Fitting a nanobody to a YozE SAM-like domain

Acidic and nonpolar side chains lie side by side on this mostly helical site of a YozE SAM-like domain-containing protein from Bacilli. The chemical problem is to cover the nonpolar surface while accommodating carboxylates, which are costly to take out of water. None of the binders described here has been made or assayed, and both structures and binding effects are computed.

Target sequence: MKPFYQYIQKHRNSSGTSQDSKSQLAELIYLDGDFPKTATDFTSISDYIELNSRYSQWVSQFDELWQAYLNND

Starting nanobody (VHH): QVQLVESGGGLVQAGGSLRLSCAASGYTDSIGKVGWFRQAPGKEREGVAAMYLETSTTLYADSVKGRFTISRDKGKNTVYLQMDSLKPEDTATYYCAAKLKDNHSVSYDHWGQGTQVTVSS

Predicted complex (target, then binder):
């Protein structure tokens, strides 16, 4: 299973403009130099998201991306 | 049917301390994690500290590490947030929240009504 950080890269710039919230969150994660880039487990990533204020408004979009990640081989 | 009530907020001078309490009632055995969040006017609600109840593993936002301590009293179904070395930027409404054991999302299931903390310079 690839790391979540690597997985979300496909959601960046998917339509040539970042109009959807999942694409916007993917870009925010890409730009976050402290993001846990090797993690594949929910707990590590969810704890990071929860306690990092830059993600405060993105919780529901994260949950959607996480479900997509679990469904992708 | 989990209900949470915060208490212990108030006005305090910078450098001071407060202890917040989060009393849980209802189906408390279903709770896996308790978190403290805060929201200042005009800002998004942000995570402050959390505890996994089974392991007592504690987590802190970088902005509060070394100053805030989350703890619990198993006999009273109460989780505490000890806040030391308070700064004006800690001024916010503080909420406790509970995540049920079967919750596999970042979102918490139950939220308290909040308690105000005001830190004067």

Numbering runs sequentially along each chain and follows no antibody scheme. In the starting model, binder Lys33 in CDR1 forms salt bridges with target Asp47 and Glu50. From CDR2, Tyr52 hydrogen-bonds to target Asp47, and Leu59 rests against target Asp47 and Leu51. From CDR3, Val106 sits among target Phe42, Ser46, Val59 and Phe62, while Tyr108 meets target Glu50. Each mutant is built from and compared with the working design, the best so far, which is initially this nanobody.

1. Judged against the working design, V106R confers diminished predicted binding. Arginine still touches target Phe42, Val59 and Phe62, but leaves Ser46 and trades a backbone hydrogen bond to Asp63 for a salt bridge. Framework hydrogen bonds also shift, and binder Asp62 nears the like charge of target Asp34. A long, charged side chain seems ill suited to this largely nonpolar patch, and Val106 stays.

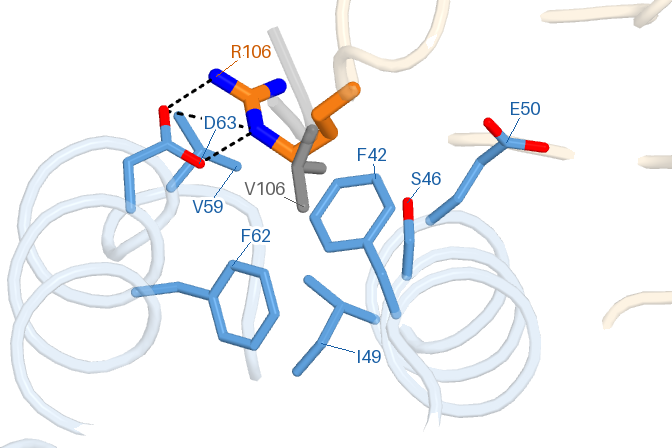
V106R near target Phe42, Val59, Phe62 and Asp63, with the old side chain gray, the new one orange and target residues blue. Each close-up shows one of several predicted models, with close polar atoms joined by dashes; the text follows the consensus of the predictions, so the two can differ.

2. With Y108D, affinity for the target is expected to increase. Tyrosine's packing and hydrogen bond with target Glu50 disappear, and aspartate finds no lasting partner. However, binder Lys99 gains a salt bridge and binder Gly47 a backbone hydrogen bond with that glutamate, while binder Tyr52 reaches target Thr43. The benefit may therefore be indirect. Y108D enters the working design.

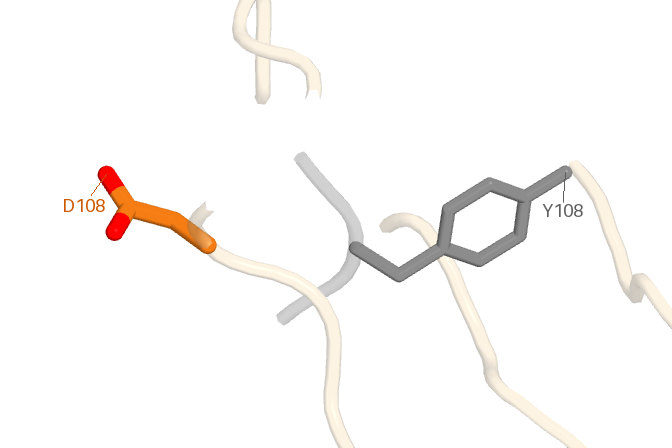
Y108D, with the old binder laid onto the new pose and no target residue near enough to draw.

3. Versus the working design, the H104R mutant is predicted to be about as good a binder. Histidine and arginine both lie against target Phe42, so the added charge in CDR3 apparently has little to offer here. His104 is retained.

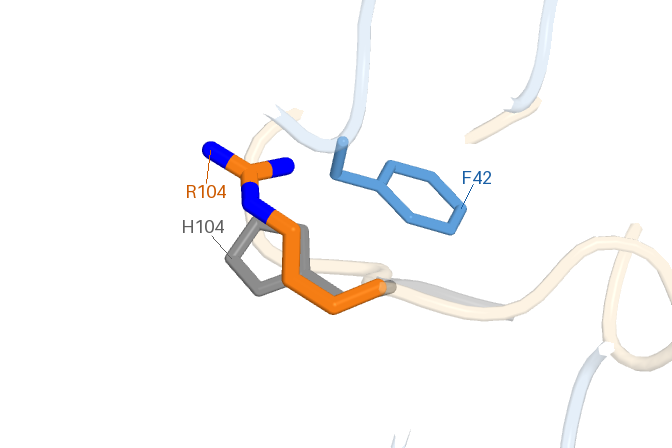
H104R beside target Phe42.

4. Should K33R/S105A be adopted, the target is expected to be held far more weakly. Arg33 preserves the salt bridges to target Asp47 and Glu50, and Ala105 in CDR3 packs against target Asp63, which serine only grazes. Elsewhere in the binder, Glu44 and Lys99 gain polar contacts, but Arg45 and Gly47 lose backbone hydrogen bonds and Leu59 leaves target Asp47. This rearrangement may be the cost, though neither substitution can be singled out. Both are dropped.

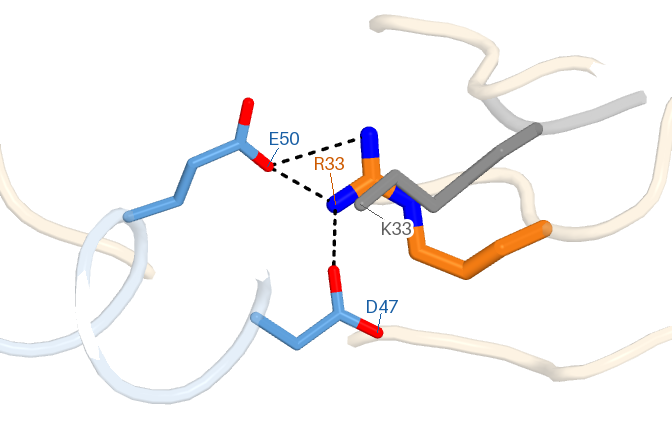
K33R with target Asp47 and Glu50.

5. The L59G/S105Y mutant's modelled engagement with the target fades sharply. Glycine gives up leucine's packing against target Asp47 and Leu51, scarcely reaching the latter, while Tyr105 gains contact with target Asp63 and Gln67. Lost nonpolar bulk in CDR2 is a plausible cause, although the tyrosine may contribute. Neither is kept.

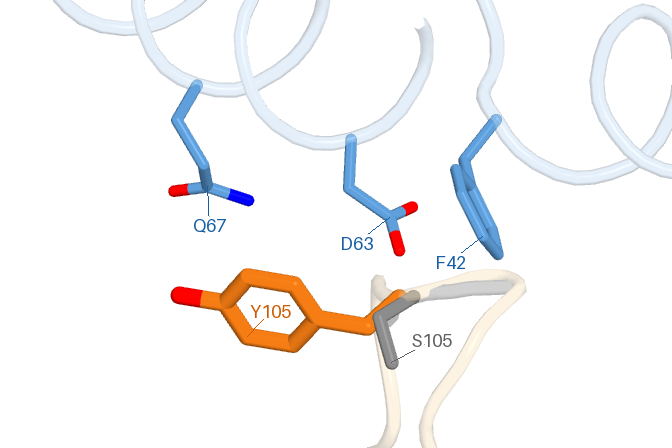
S105Y near target Phe42, Asp63 and Gln67.

6. With K99Y, the binder is predicted to hold the target much less firmly. The mutant cannot be placed reliably, so its contacts are unknown. Neutral tyrosine cannot reproduce the salt bridge from this CDR3 lysine to target Glu50, which suggests that the charge matters in this design. Lys99 stays.

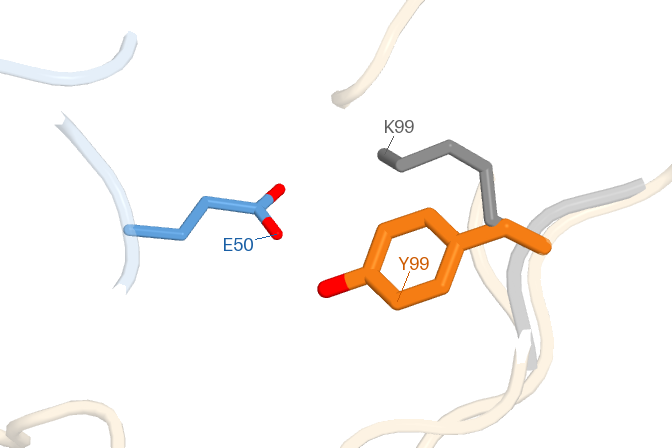
K99Y laid onto the earlier design's pose, with target Glu50.

7. Judged against the working design, Y52N/S105I/V106A/S107N confers greatly diminished predicted binding. No dependable complex emerges. The substitutions shrink the side chain on the target's nonpolar patch and replace binder Tyr52 and Ser107, which hydrogen-bond to target Asp47 and Asp63 respectively. Any of the four could be responsible, and all are discarded.

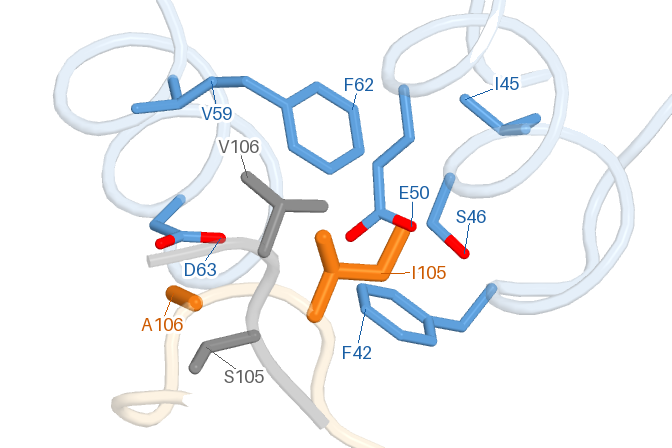
V106A/S105I on the earlier design's pose, near target Phe42, Val59, Phe62 and Asp63.

8. In the event of S105D/V106P/S107E/D109S, computed affinity falls steeply. The binding geometry is uncertain. Replacing binder Asp109 could relieve repulsion from target Glu50, but new carboxylates would flank target Asp63, and proline lacks the amide hydrogen that the backbone bond from position 106 may need. The working design stands.

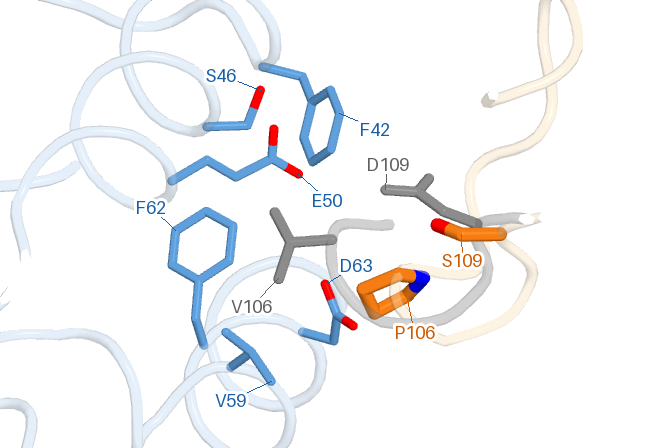
V106P/D109S on the earlier design's pose, near target Phe42, Glu50, Phe62 and Asp63.

9. Versus the working design, S105E is predicted to give a far weaker binder. Where serine only brushes target Phe42 and Asp63, glutamate presses a negative charge against that aspartate. Binder Arg45 also loses its backbone hydrogen bond to target Ser56. Repulsion is the likely explanation, and it may apply to Asp105 in mutant 8 too. Serine remains.

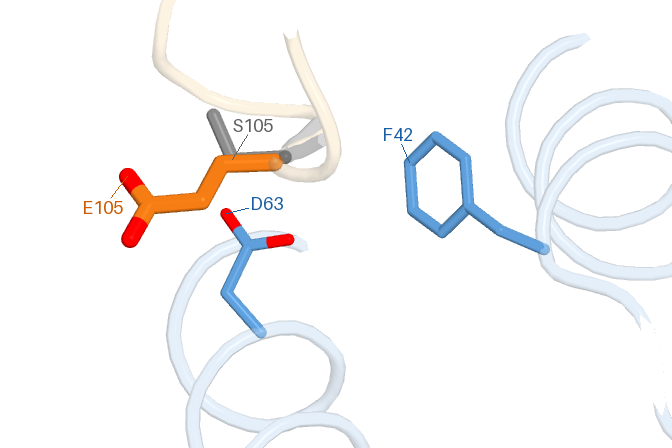
S105E beside target Phe42 and Asp63.

10. Should V106T/D109E be adopted, the modelled hold on the target becomes much weaker. There is no trustworthy structure to inspect. Threonine resembles valine in shape but would bring a hydroxyl to target Val59 and Phe62, while binder Glu109 would keep a negative charge near target Glu50. Either could be harmful, and neither is carried forward.

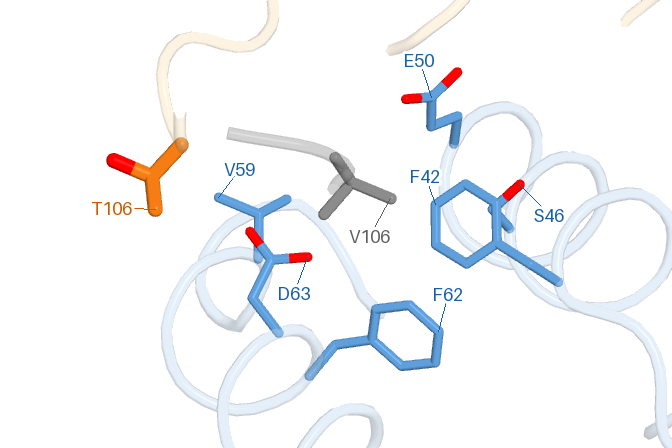
V106T on the earlier design's pose, among target Phe42, Ser46, Val59 and Phe62.

11. The Y52I/L59I/S105I/S107T mutant's predicted engagement drops greatly. Its position on the target is unresolved. Isoleucine cannot supply binder Tyr52's hydrogen bond to target Asp47, and so many beta-branched residues may strain the loops, but these effects cannot be separated. The mutant is set aside.

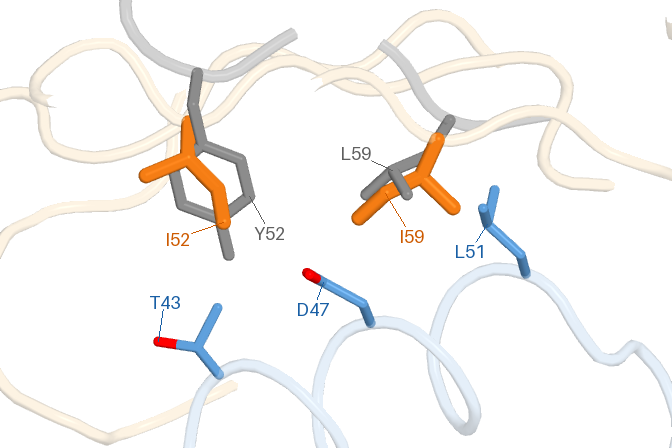
Y52I/L59I with target Thr43, Asp47 and Leu51.

12. With L59H, the binder is expected to grip the target less firmly. Histidine only skims target Asp47 and Leu51, against which leucine packs. This single substitution supports the inference from mutant 5 that the position benefits from a sizeable aliphatic side chain. Leu59 stays.

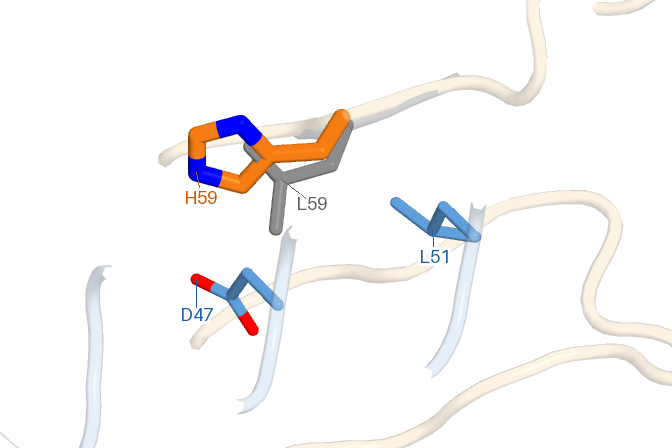
L59H beside target Asp47 and Leu51.

13. Judged against the working design, H104R/V106L/S107Q/D108Y confers improved predicted binding. Leu106 keeps valine's contacts except target Phe42, which Arg104 only brushes. Gln107 exchanges serine's hydrogen bonds to target Asp63 for packing against target Val59. Restored Tyr108 again packs against and hydrogen-bonds to target Glu50, which loses its bonds to binder Gly47 and Lys99 but also its closeness to binder Asp109. The loop may fit better as a whole, though no substitution can be credited alone. All four are adopted.

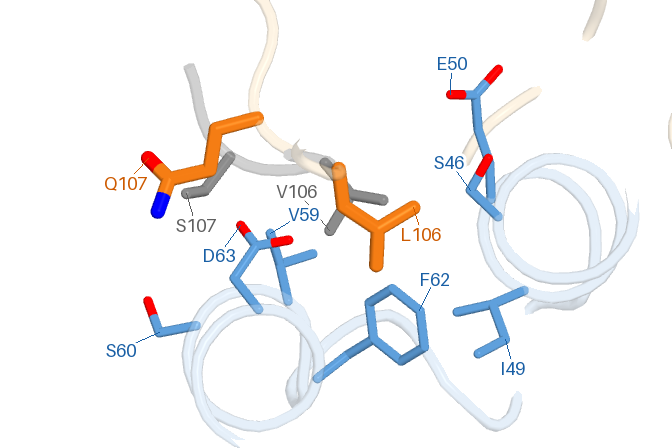
V106L/S107Q among target Ser46, Ile49, Glu50, Val59, Phe62 and Asp63.

14. In the event of L100D/S105M, affinity is predicted to increase. Methionine lies against target Asp63 more fully than serine, without the charge of the glutamate in mutant 9, and binder Gln107 gains a backbone hydrogen bond to the same aspartate. Position 100 in CDR3 has no persistent target contact before or after, though an indirect contribution is possible. Both substitutions join the working design.

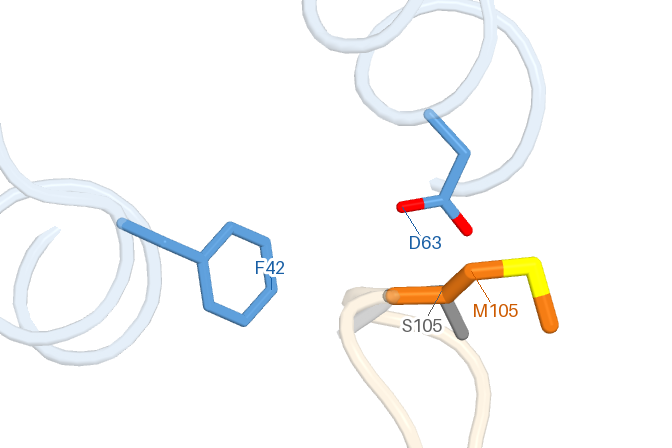
S105M beside target Phe42 and Asp63.

15. Versus the working design, the R104H/M105S/L106V/Q107S mutant is computed to be much the weaker binder. His104, Ser105 and Ser107 make only glancing contacts, and position 107 loses its backbone bond to target Asp63. Valine regains target Phe42 but misses Ile49, which leucine now reaches. This mutant is simply the starting sequence with L100D, so that substitution alone cannot explain the accumulated gain. The reversions are rejected.

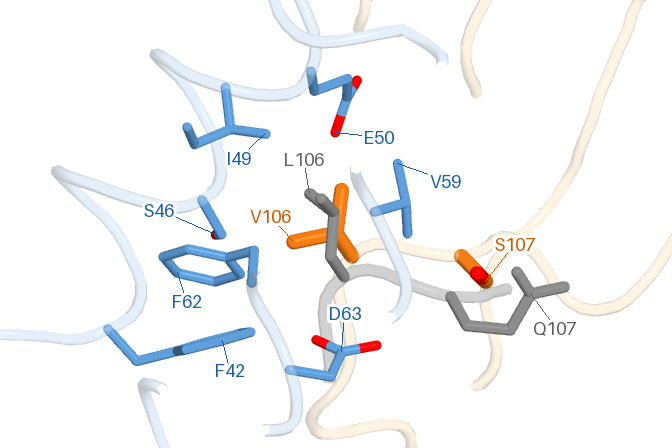
L106V/Q107S near target Phe42, Ile49, Val59, Phe62 and Asp63.

16. Should D102N/R104H/M105S/L106V be adopted, the target is expected to be held more weakly. Binder position 102 has no stable contact either way, and His104 loosens from target Phe42. Ser105 hydrogen-bonds to target Asp63 while Gln107 loses its bond there, and Val106 trades target Glu50 for Phe42. The milder loss than in mutant 15 hints that Gln107 helps, although D102N clouds the comparison. The working design is unchanged.

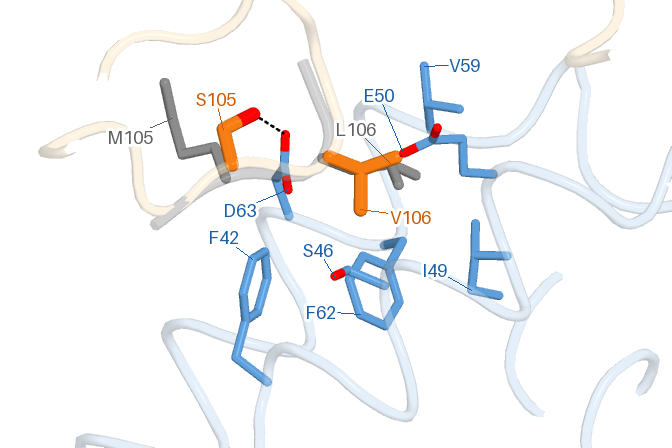
L106V/M105S near target Phe42, Ile49, Glu50, Val59 and Asp63.

17. The R104K mutant's predicted engagement remains about steady. Lysine only grazes target Phe42 and Trp66, whereas arginine packs against Phe42. Together with mutant 3, this suggests a tolerant position. Arg104 is retained.

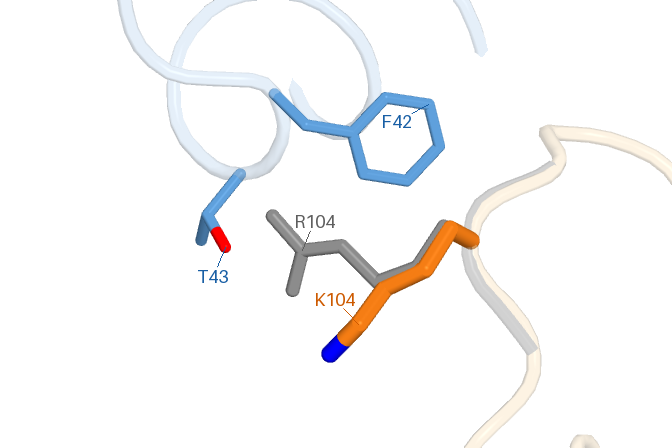
R104K with target Phe42 and Thr43.

The best design overall is mutant 14, which differs from the start by L100D/H104R/S105M/V106L/S107Q. It is predicted to bind far better than the starting nanobody, and its interface is modelled with confidence.

Final sequence: QVQLVESGGGLVQAGGSLRLSCAASGYTDSIGKVGWFRQAPGKEREGVAAMYLETSTTLYADSVKGRFTISRDKGKNTVYLQMDSLKPEDTATYYCAAKDKDNRMLQYDHWGQGTQVTVSS

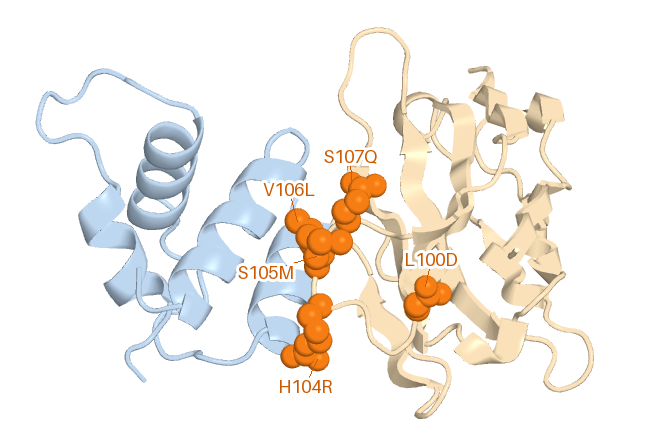
The final complex, with the target pale blue, the binder pale orange and side chains that differ from the start as orange spheres.

For this target, the predictions favor an aliphatic side chain at binder position 106, with leucine covering target Ser46, Ile49, Glu50, Val59 and Phe62. They favor long, uncharged neighbors, Met105 and Gln107, and backbone hydrogen bonds from this stretch to target Asp63, although the evidence supports these residues as a group. Target Asp47 and Glu50 are met by the positive charge of binder Lys33 and by hydrogen bonds from Tyr52 and Tyr108, while binder Leu59 covers target Leu51. Position 108 may depend on its surroundings, since aspartate is preferred in the original loop, where binder Lys99 then pairs with target Glu50. Position 104 accepts histidine, arginine or lysine. The predictions disfavor an acid at 105, arginine at 106, loss of leucine's packing at 59, and replacement of Lys99 while it forms its salt bridge.